Student: How does a nanobody grip a surface where a helix runs into loops and strands, mixing charged groups, exposed backbone and hydrophobic side chains? The target is a GNAT family N-acetyltransferase from Actinomycetota.

Target: MDGAATRVSFRFATQDDVPAIVALVESAYRGDGSRIGWTTEADLLHGQRTDAAMVAESMSRPGLYVLLAFDGGEMVGSCELSDPSVAPQSPRGSGRAAYLGMFAVQPSLQGAGVGRAILEEAVRIARDEWGADALELTTIRQREDLIAWYERRGFTRTGEYRAFPYGDERYGKPQRDDLEQAVLSRPLR

Starting nanobody: EVQLVESGGGLVQAGGSLRLSCAASGSTVKDNNMGWYRQAPGKQRVVVASILSSGLTVYSNSVKGRFTISRDNAKNTVYLQMNSLKPEDTAVYYCWLKTPRNKVYWGQGTQVTVSS

Computed backbone of the complex, before any changes:
């Protein structure tokens, strides 16, 4: 393929997908193989990023969805999306911003255009199906390479930062005491 | 088609208890994910507790150990038992139902007020 991902297909997850989602997210962020991908957090955080109960519960909530990407029947990526018209999840408190979380691409496929394809589908859903004014996310501030990747896709640094949730092991065990979450935003209108 | 009717809210002193009920019609509580959000004045709606069709229950950290979500399939009703209530629990409590096809239904909300 000419540097782009093979054509990917998308659907929202159901509860049957939870084990595969957990495996994908852990492989992208913290598993031994994650060190070959650009989304890795293995040097900054240890332990499981999510567990099955967390994923199952979040997908059960009104306005929260997990978007799955498939290539040839294989799950190759995912993200969590929030519909601001149902339950605002924006880190900036904007009532019209969709939120993107748990963005994961299979490590061996990062750089093959899958991440861009997922992000553009998330944008399409947020803009065209939910009428959101912006798509927002948080990411570890120290991941300047990942932030640059988002900036190339139309996100800007808002200048706002959030304290890392130290003591909440659902976010993994931090290996540093200076972690912060940067807030990024992409306008959709 | 699907309707949710909440009841059981009210005024209670700190340390007290209430039980909220959410009676469903037009669908079954056992086949859907259900739960409670709450919204304090001037705040966003936040998750309180969920019960999945599988029976899995999950709680926000602020209510864990004090609140219990349960369901009665024969009465087609979900309950939220709220013990050791605090002034910070004052909110409108909303029952919700989410189908396997991601359709969401809300109840009208029931006010819970906890006086200090």
């Amino acid at each position: 393929m000419d540097g782009a991902a093979t054509r990917v297909s998308f659907r929202f997850a159901t509860q049957d997908d939870v084990p595969a989602i957990v495996a994908l997210v852990e492989s992208a962020y913290r598993g031994d193989g994650s060190r070959i991908g650009w989304t890795t957090e293995a040097d900054l955080l240890h332990g499981q990023r999510t567990d099955a109960a967390m994923v199952a519960e979040s997908m059960s909530r009104p306005g929260l969805y997990v978007l799955l990407a498939f290539d040839g029947g294989e799950m190759v990526g995912s993200c969590e999306l929030s519909d601001p018209s149902v339950a605002p999840q924006s880190p900036r408190g904007s009532g019209r911003a969709a939120y993107l979380g748990m963005f994961a691409v299979q490590p061996s496929l990062q750089g093959a255009g899958v991440g861009r394809a997922i992000l553009e589908e998330a944008v399409r859903i947020a803009r065209d199906e939910w009428g959101a004014d912006a798509l927002e996310l948080t990411t570890i501030r120290q991941r300047e390479d990942l932030i640059a990747w988002y900036e190339r896709r139309g996100f800007t640094r808002t200048g706002e930062y959030r304290a890392f949730p130290y003591g909440d092991e659902r976010y993994g065990k931090p290996q540093r005491d200076d972690l912060e979450q940067a807030v990024l935003s992409r306008p959709l209108r | 088609e699907v309707q949710l009717v909440e009841s059981g809210g009210g005024l209670v002193q700190a340390g007290g208890s209430l039980r909220l009920s959410c009676a469903a019609s037009g669908s079954t509580v056992k086949d859907n994910n259900m739960g409670w959000y709450r919204q304090a004045p001037g705040k966003q709606r936040v998750v309180v507790a969920s019960i999945l069709s599988s029976g899995l229950t999950v709680y926000s950290n602020s209510v864990k150990g004090r609140f219990t979500i349960s369901r009665d399939n024969a009465k087609n009703t979900v309950y939220l038992q709220m013990n050791s209530l605090k002034p910070e629990d004052t909110a409108v409590y909303y029952c919700w139902l989410k189908t396997p096809r991601n359709k969401v239904y809300w109840g009208q909300g029931t006010q819970v007020t906890v006086s200090s």

Tutor: It must cover hydrophobic surface while finding partners for the polar groups it buries. All structures and binding effects here are computed predictions, not experimental findings. Numbering is sequential along each chain.

Student: We begin with K98L in the nanobody's CDR3. The lysine hydrogen-bonds to the backbone of target M59, R61 and L64, and touches S60. What happens?

Tutor: Predicted binding is stronger, making this the reference against which we compare. Leucine gives up those bonds and rests against S60 and R61. The pose shifts: binder N33 now bonds to the target's S60 backbone, and binder Y37 to R61 and the P62 backbone. That rearrangement may explain the gain.

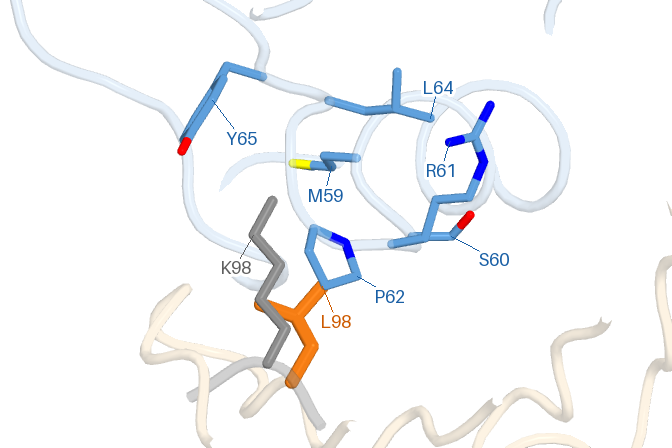
K98L near target M59, S60, R61 and L64, with the old side chain gray, the new one orange and target residues blue. Only one of the repeated predictions is pictured each time, with dashes for its possible hydrogen bonds; the text counts only contacts that most of the models share.

Student: What about N33M/R101Y? N33, in CDR1, has that bond to target S60, while R101, in CDR3, forms a salt bridge with target D16.

Tutor: Predicted binding is much weaker, and no reliable pose emerges. Both polar contacts are at risk, so neither edit can be singled out.

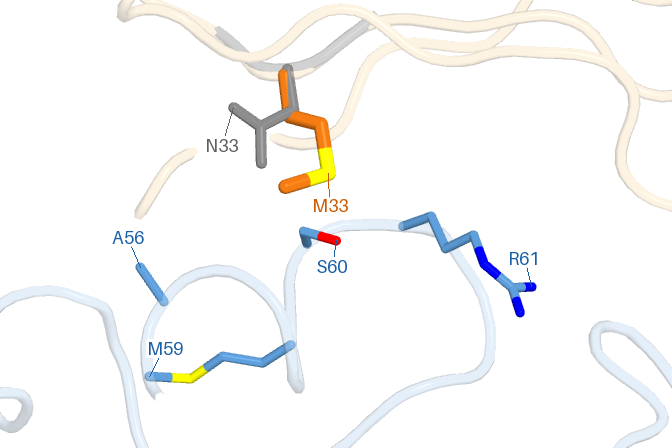
N33M overlaid on the earlier pose, beside target A56, M59, S60 and R61.

Student: And N33F alone, replacing the amide that bonds to the target's S60 backbone?

Tutor: The complex cannot be placed with confidence, and predicted binding is far weaker. Phenylalanine cannot supply that hydrogen bond and may be too bulky.

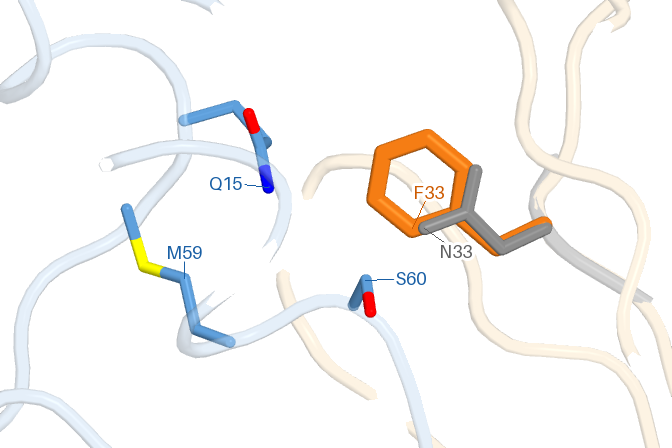
N33F overlaid on the earlier pose, near target Q15, M59 and S60.

Student: Next is N33S/P100G. N33 bonds to target S60, and CDR3's P100 lies against target Q15, sharing a backbone-to-backbone hydrogen bond.

Tutor: This gives much weaker predicted binding and an uncertain pose. Serine may be too short, or glycine may loosen the loop; this step cannot separate them.

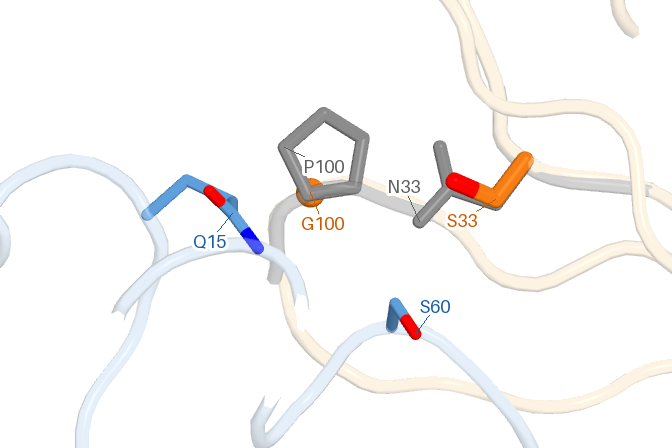
N33S/P100G overlaid on the earlier pose, with target Q15 and S60.

Student: How does R101Y/N102W fare? R101 pairs with target D16, and its neighbor N102 hydrogen-bonds to the backbone of target A13.

Tutor: Predicted binding is far weaker, with no trustworthy pose. Two large rings might crowd the loop tip, though either edit could be responsible.

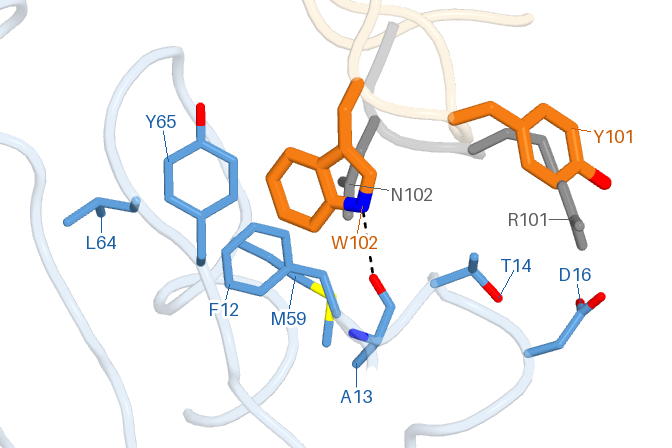
R101Y/N102W near target F12, A13, D16 and Y65.

Student: Consider W96E/R101N. W96, at the base of CDR3, sits against target R61 and P62, and R101 has its bridge to D16.

Tutor: Much weaker predicted binding results, with the pose unresolved. Trading a broad ring for a carboxylate beside proline is plausibly costly, but the accompanying edit leaves that unproven. The reference still carries only K98L.

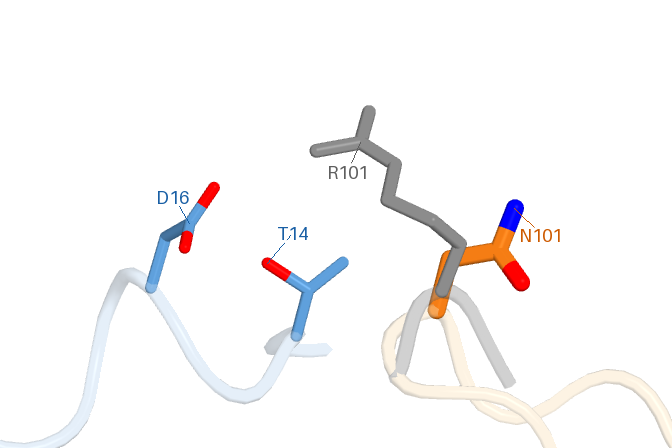
R101N overlaid on the earlier pose, beside target T14 and D16.

Student: What does N102I do, given the asparagine's bond to the target's A13 backbone?

Tutor: It makes predicted binding stronger and joins the reference. Isoleucine nestles against target M59 and Y65, and binder Y37 gains contact with P62. Covering this hydrophobic patch seems worth more than the lost bond.

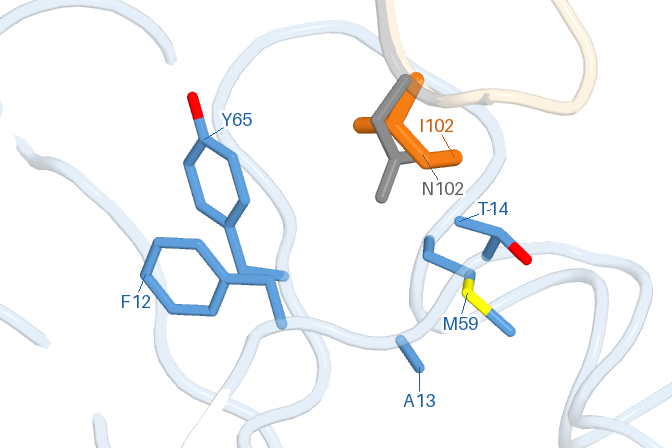
N102I among target F12, A13, M59 and Y65.

Student: Now L98R/R101S. L98 touches target S60 and R61, while R101 in this reference only grazes T14 and D16.

Tutor: Predicted binding is stronger, and both edits carry forward. Arginine lies along R61 and bonds to the backbone of M59, R61 and L64; serine just brushes T14. Binder I102 loses contact with M59, and Y37 some contact with P62. Arginine's guanidinium may suit the backbone carbonyls better than the original lysine, which bonded to the same residues, but neither edit is isolated here.

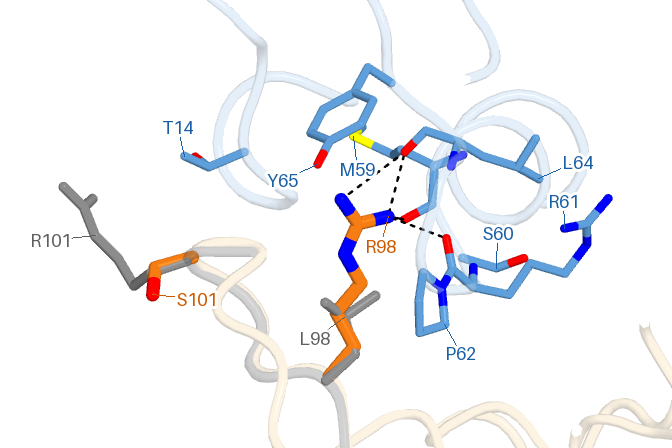
L98R/R101S near target T14, M59, R61 and L64.

Student: What of V104S, where CDR3's valine touches target P62?

Tutor: Predicted binding is about the same, so the reference keeps valine. Serine still meets P62, and a few contacts appear elsewhere without clear benefit. A hydrophobic side chain seems optional here.

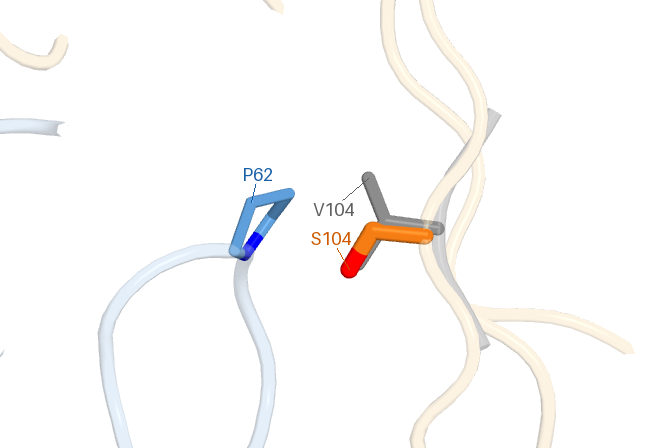
V104S beside target P62.

Student: And P100G by itself? The proline rests on target Q15 and shares that backbone bond.

Tutor: Predicted binding becomes far weaker, with no dependable pose. Glycine could in principle make the same bond, so the loss probably reflects added flexibility or missing side-chain contact. This edit could also account for the N33S/P100G result.

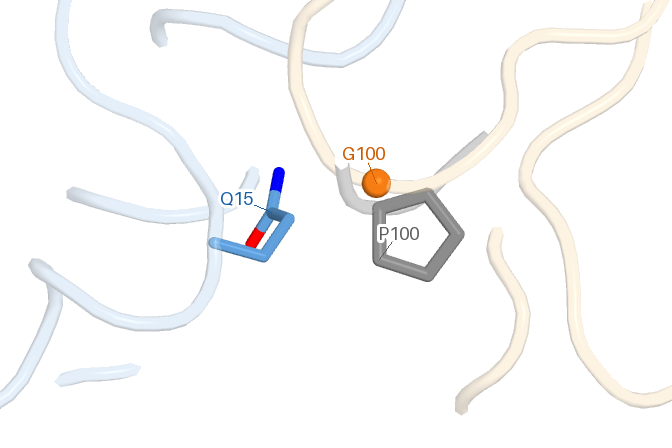
P100G overlaid on the earlier pose, next to target Q15.

Student: How about I102G? The isoleucine now lies against target F12 and Y65.

Tutor: The step leaves predicted binding much weaker. Glycine makes no lasting target contact, and new contacts from binder Y37 and V58 do not compensate. The aromatic patch probably needs covering, and the loop may also slacken.

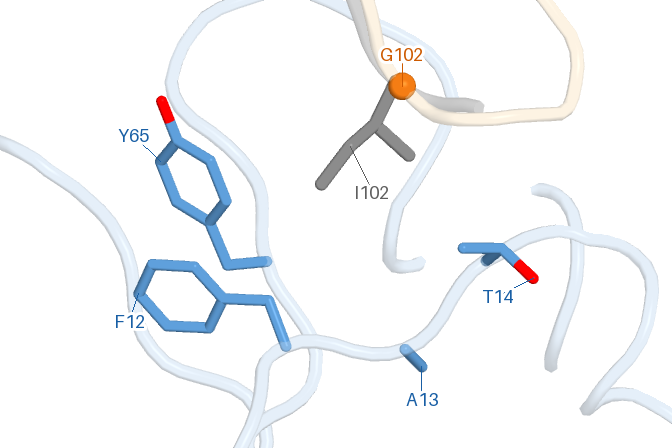
I102G near target F12, A13, T14 and Y65.

Student: What comes of S101N, where serine only brushes target T14?

Tutor: Predicted binding is essentially unchanged, and serine stays. Asparagine hardly reaches T14 either, which suggests a peripheral position.

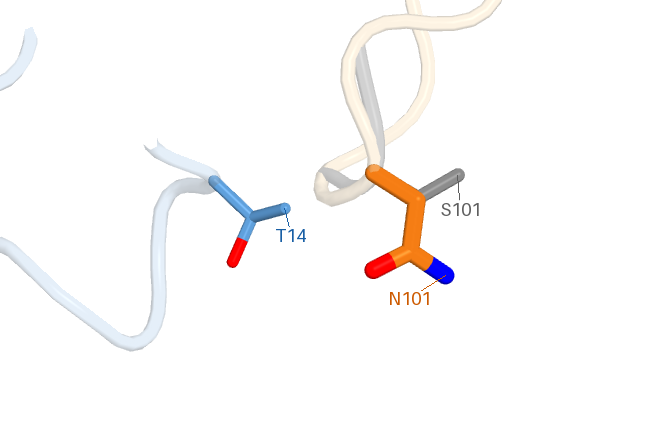
S101N beside target T14.

Student: And S101H, from that same faint contact with T14?

Tutor: There is no appreciable change in predicted binding, so the reference stands. Histidine skims target T14 and D16, apparently too lightly to matter.

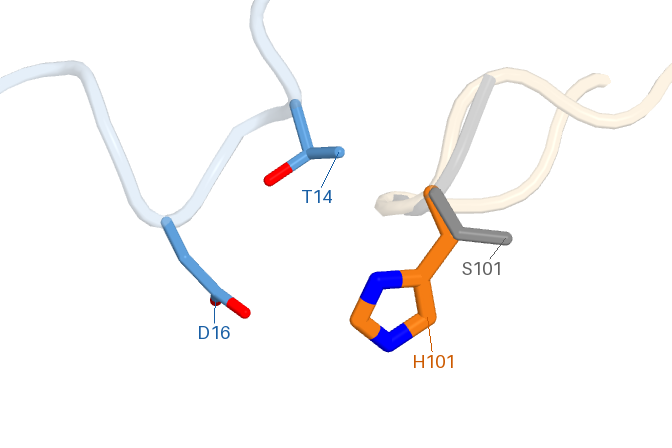
S101H near target T14 and D16.

Student: Take L56N/R98Q. L56, in CDR2, has no persistent target contact. R98 touches target R61 and bonds to the M59, R61 and L64 backbone.

Tutor: Far weaker binding is predicted. N56 stays unengaged, while Q98 merely grazes R61, P62 and Y65. Binder N33 loses its bond to S60, and P100 its hold on Q15. R98Q is the likelier cause, since glutamine reproduces neither arginine's bonds nor leucine's close fit, but L56N cannot be excluded.

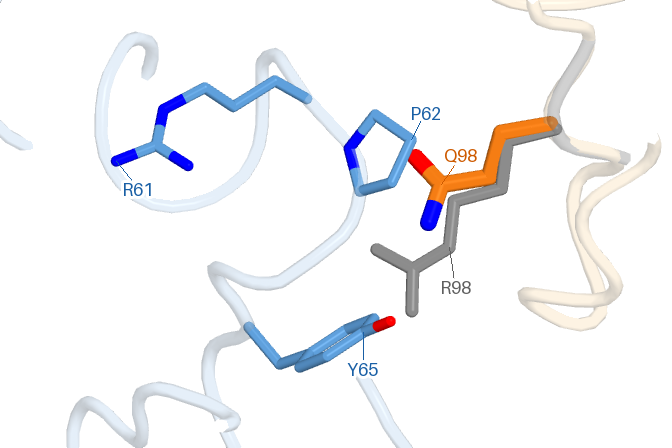
R98Q near target R61, P62 and Y65, with the old binder overlaid on the new pose.

Student: What about P100Y, replacing the proline that touches target Q15 and bonds to its backbone?

Tutor: Predicted binding is weaker, though less drastically than with glycine. Tyrosine keeps both Q15 interactions and adds contact with D16, so contacts do not explain the loss. Proline's restraint on the loop may be what matters.

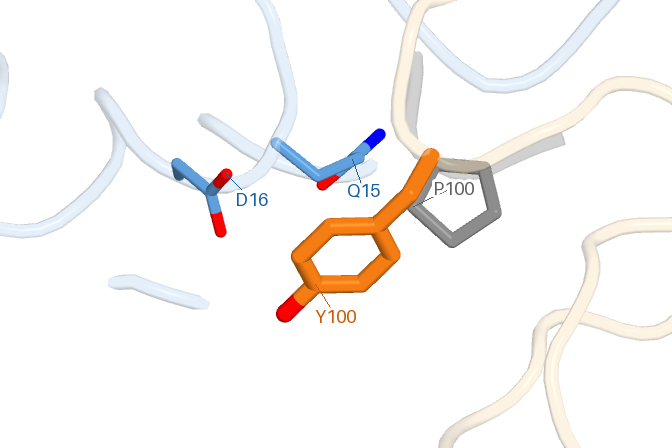
P100Y beside target Q15 and D16.

Student: Which design comes out best overall?

Tutor: The one carrying K98R/R101S/N102I relative to the start. Its predicted binding is much stronger than the starting design's, and its interface is modelled with confidence.

Best nanobody: EVQLVESGGGLVQAGGSLRLSCAASGSTVKDNNMGWYRQAPGKQRVVVASILSSGLTVYSNSVKGRFTISRDNAKNTVYLQMNSLKPEDTAVYYCWLRTPSIKVYWGQGTQVTVSS

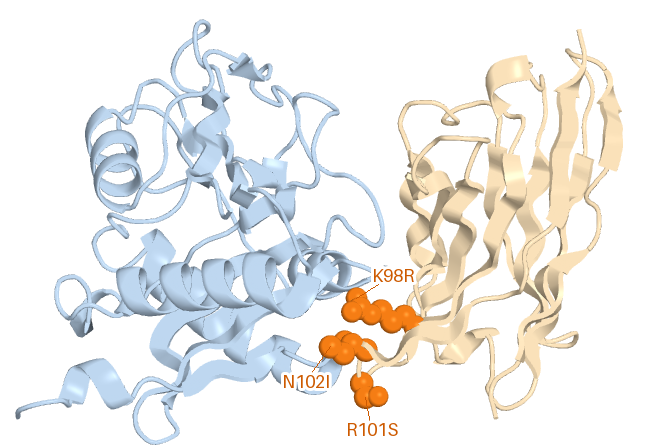
The whole final complex, with the target pale blue, the binder pale orange and side chains that differ from the start as orange spheres.

Student: So what does this target want from a binder?

Tutor: The predictions favor hydrogen bonds to the backbone around target M59 to L64, supplied by binder N33, Y37 and R98, with leucine a workable alternative at 98. They favor proline at binder 100 against target Q15, and a branched hydrophobic residue at 102 against F12 and Y65. Binder Y37, W96 and W106 form an aromatic cradle around target R61 and P62, although none is varied alone.

Binder 101 accepts serine, asparagine or histidine, and 104 accepts valine or serine. The predictions argue against phenylalanine at 33, glycine at 100 or 102, and tyrosine at 100. Methionine at 33, glutamate at 96, glutamine at 98, tyrosine at 101 and tryptophan at 102 are also suspect, but appear only in paired edits.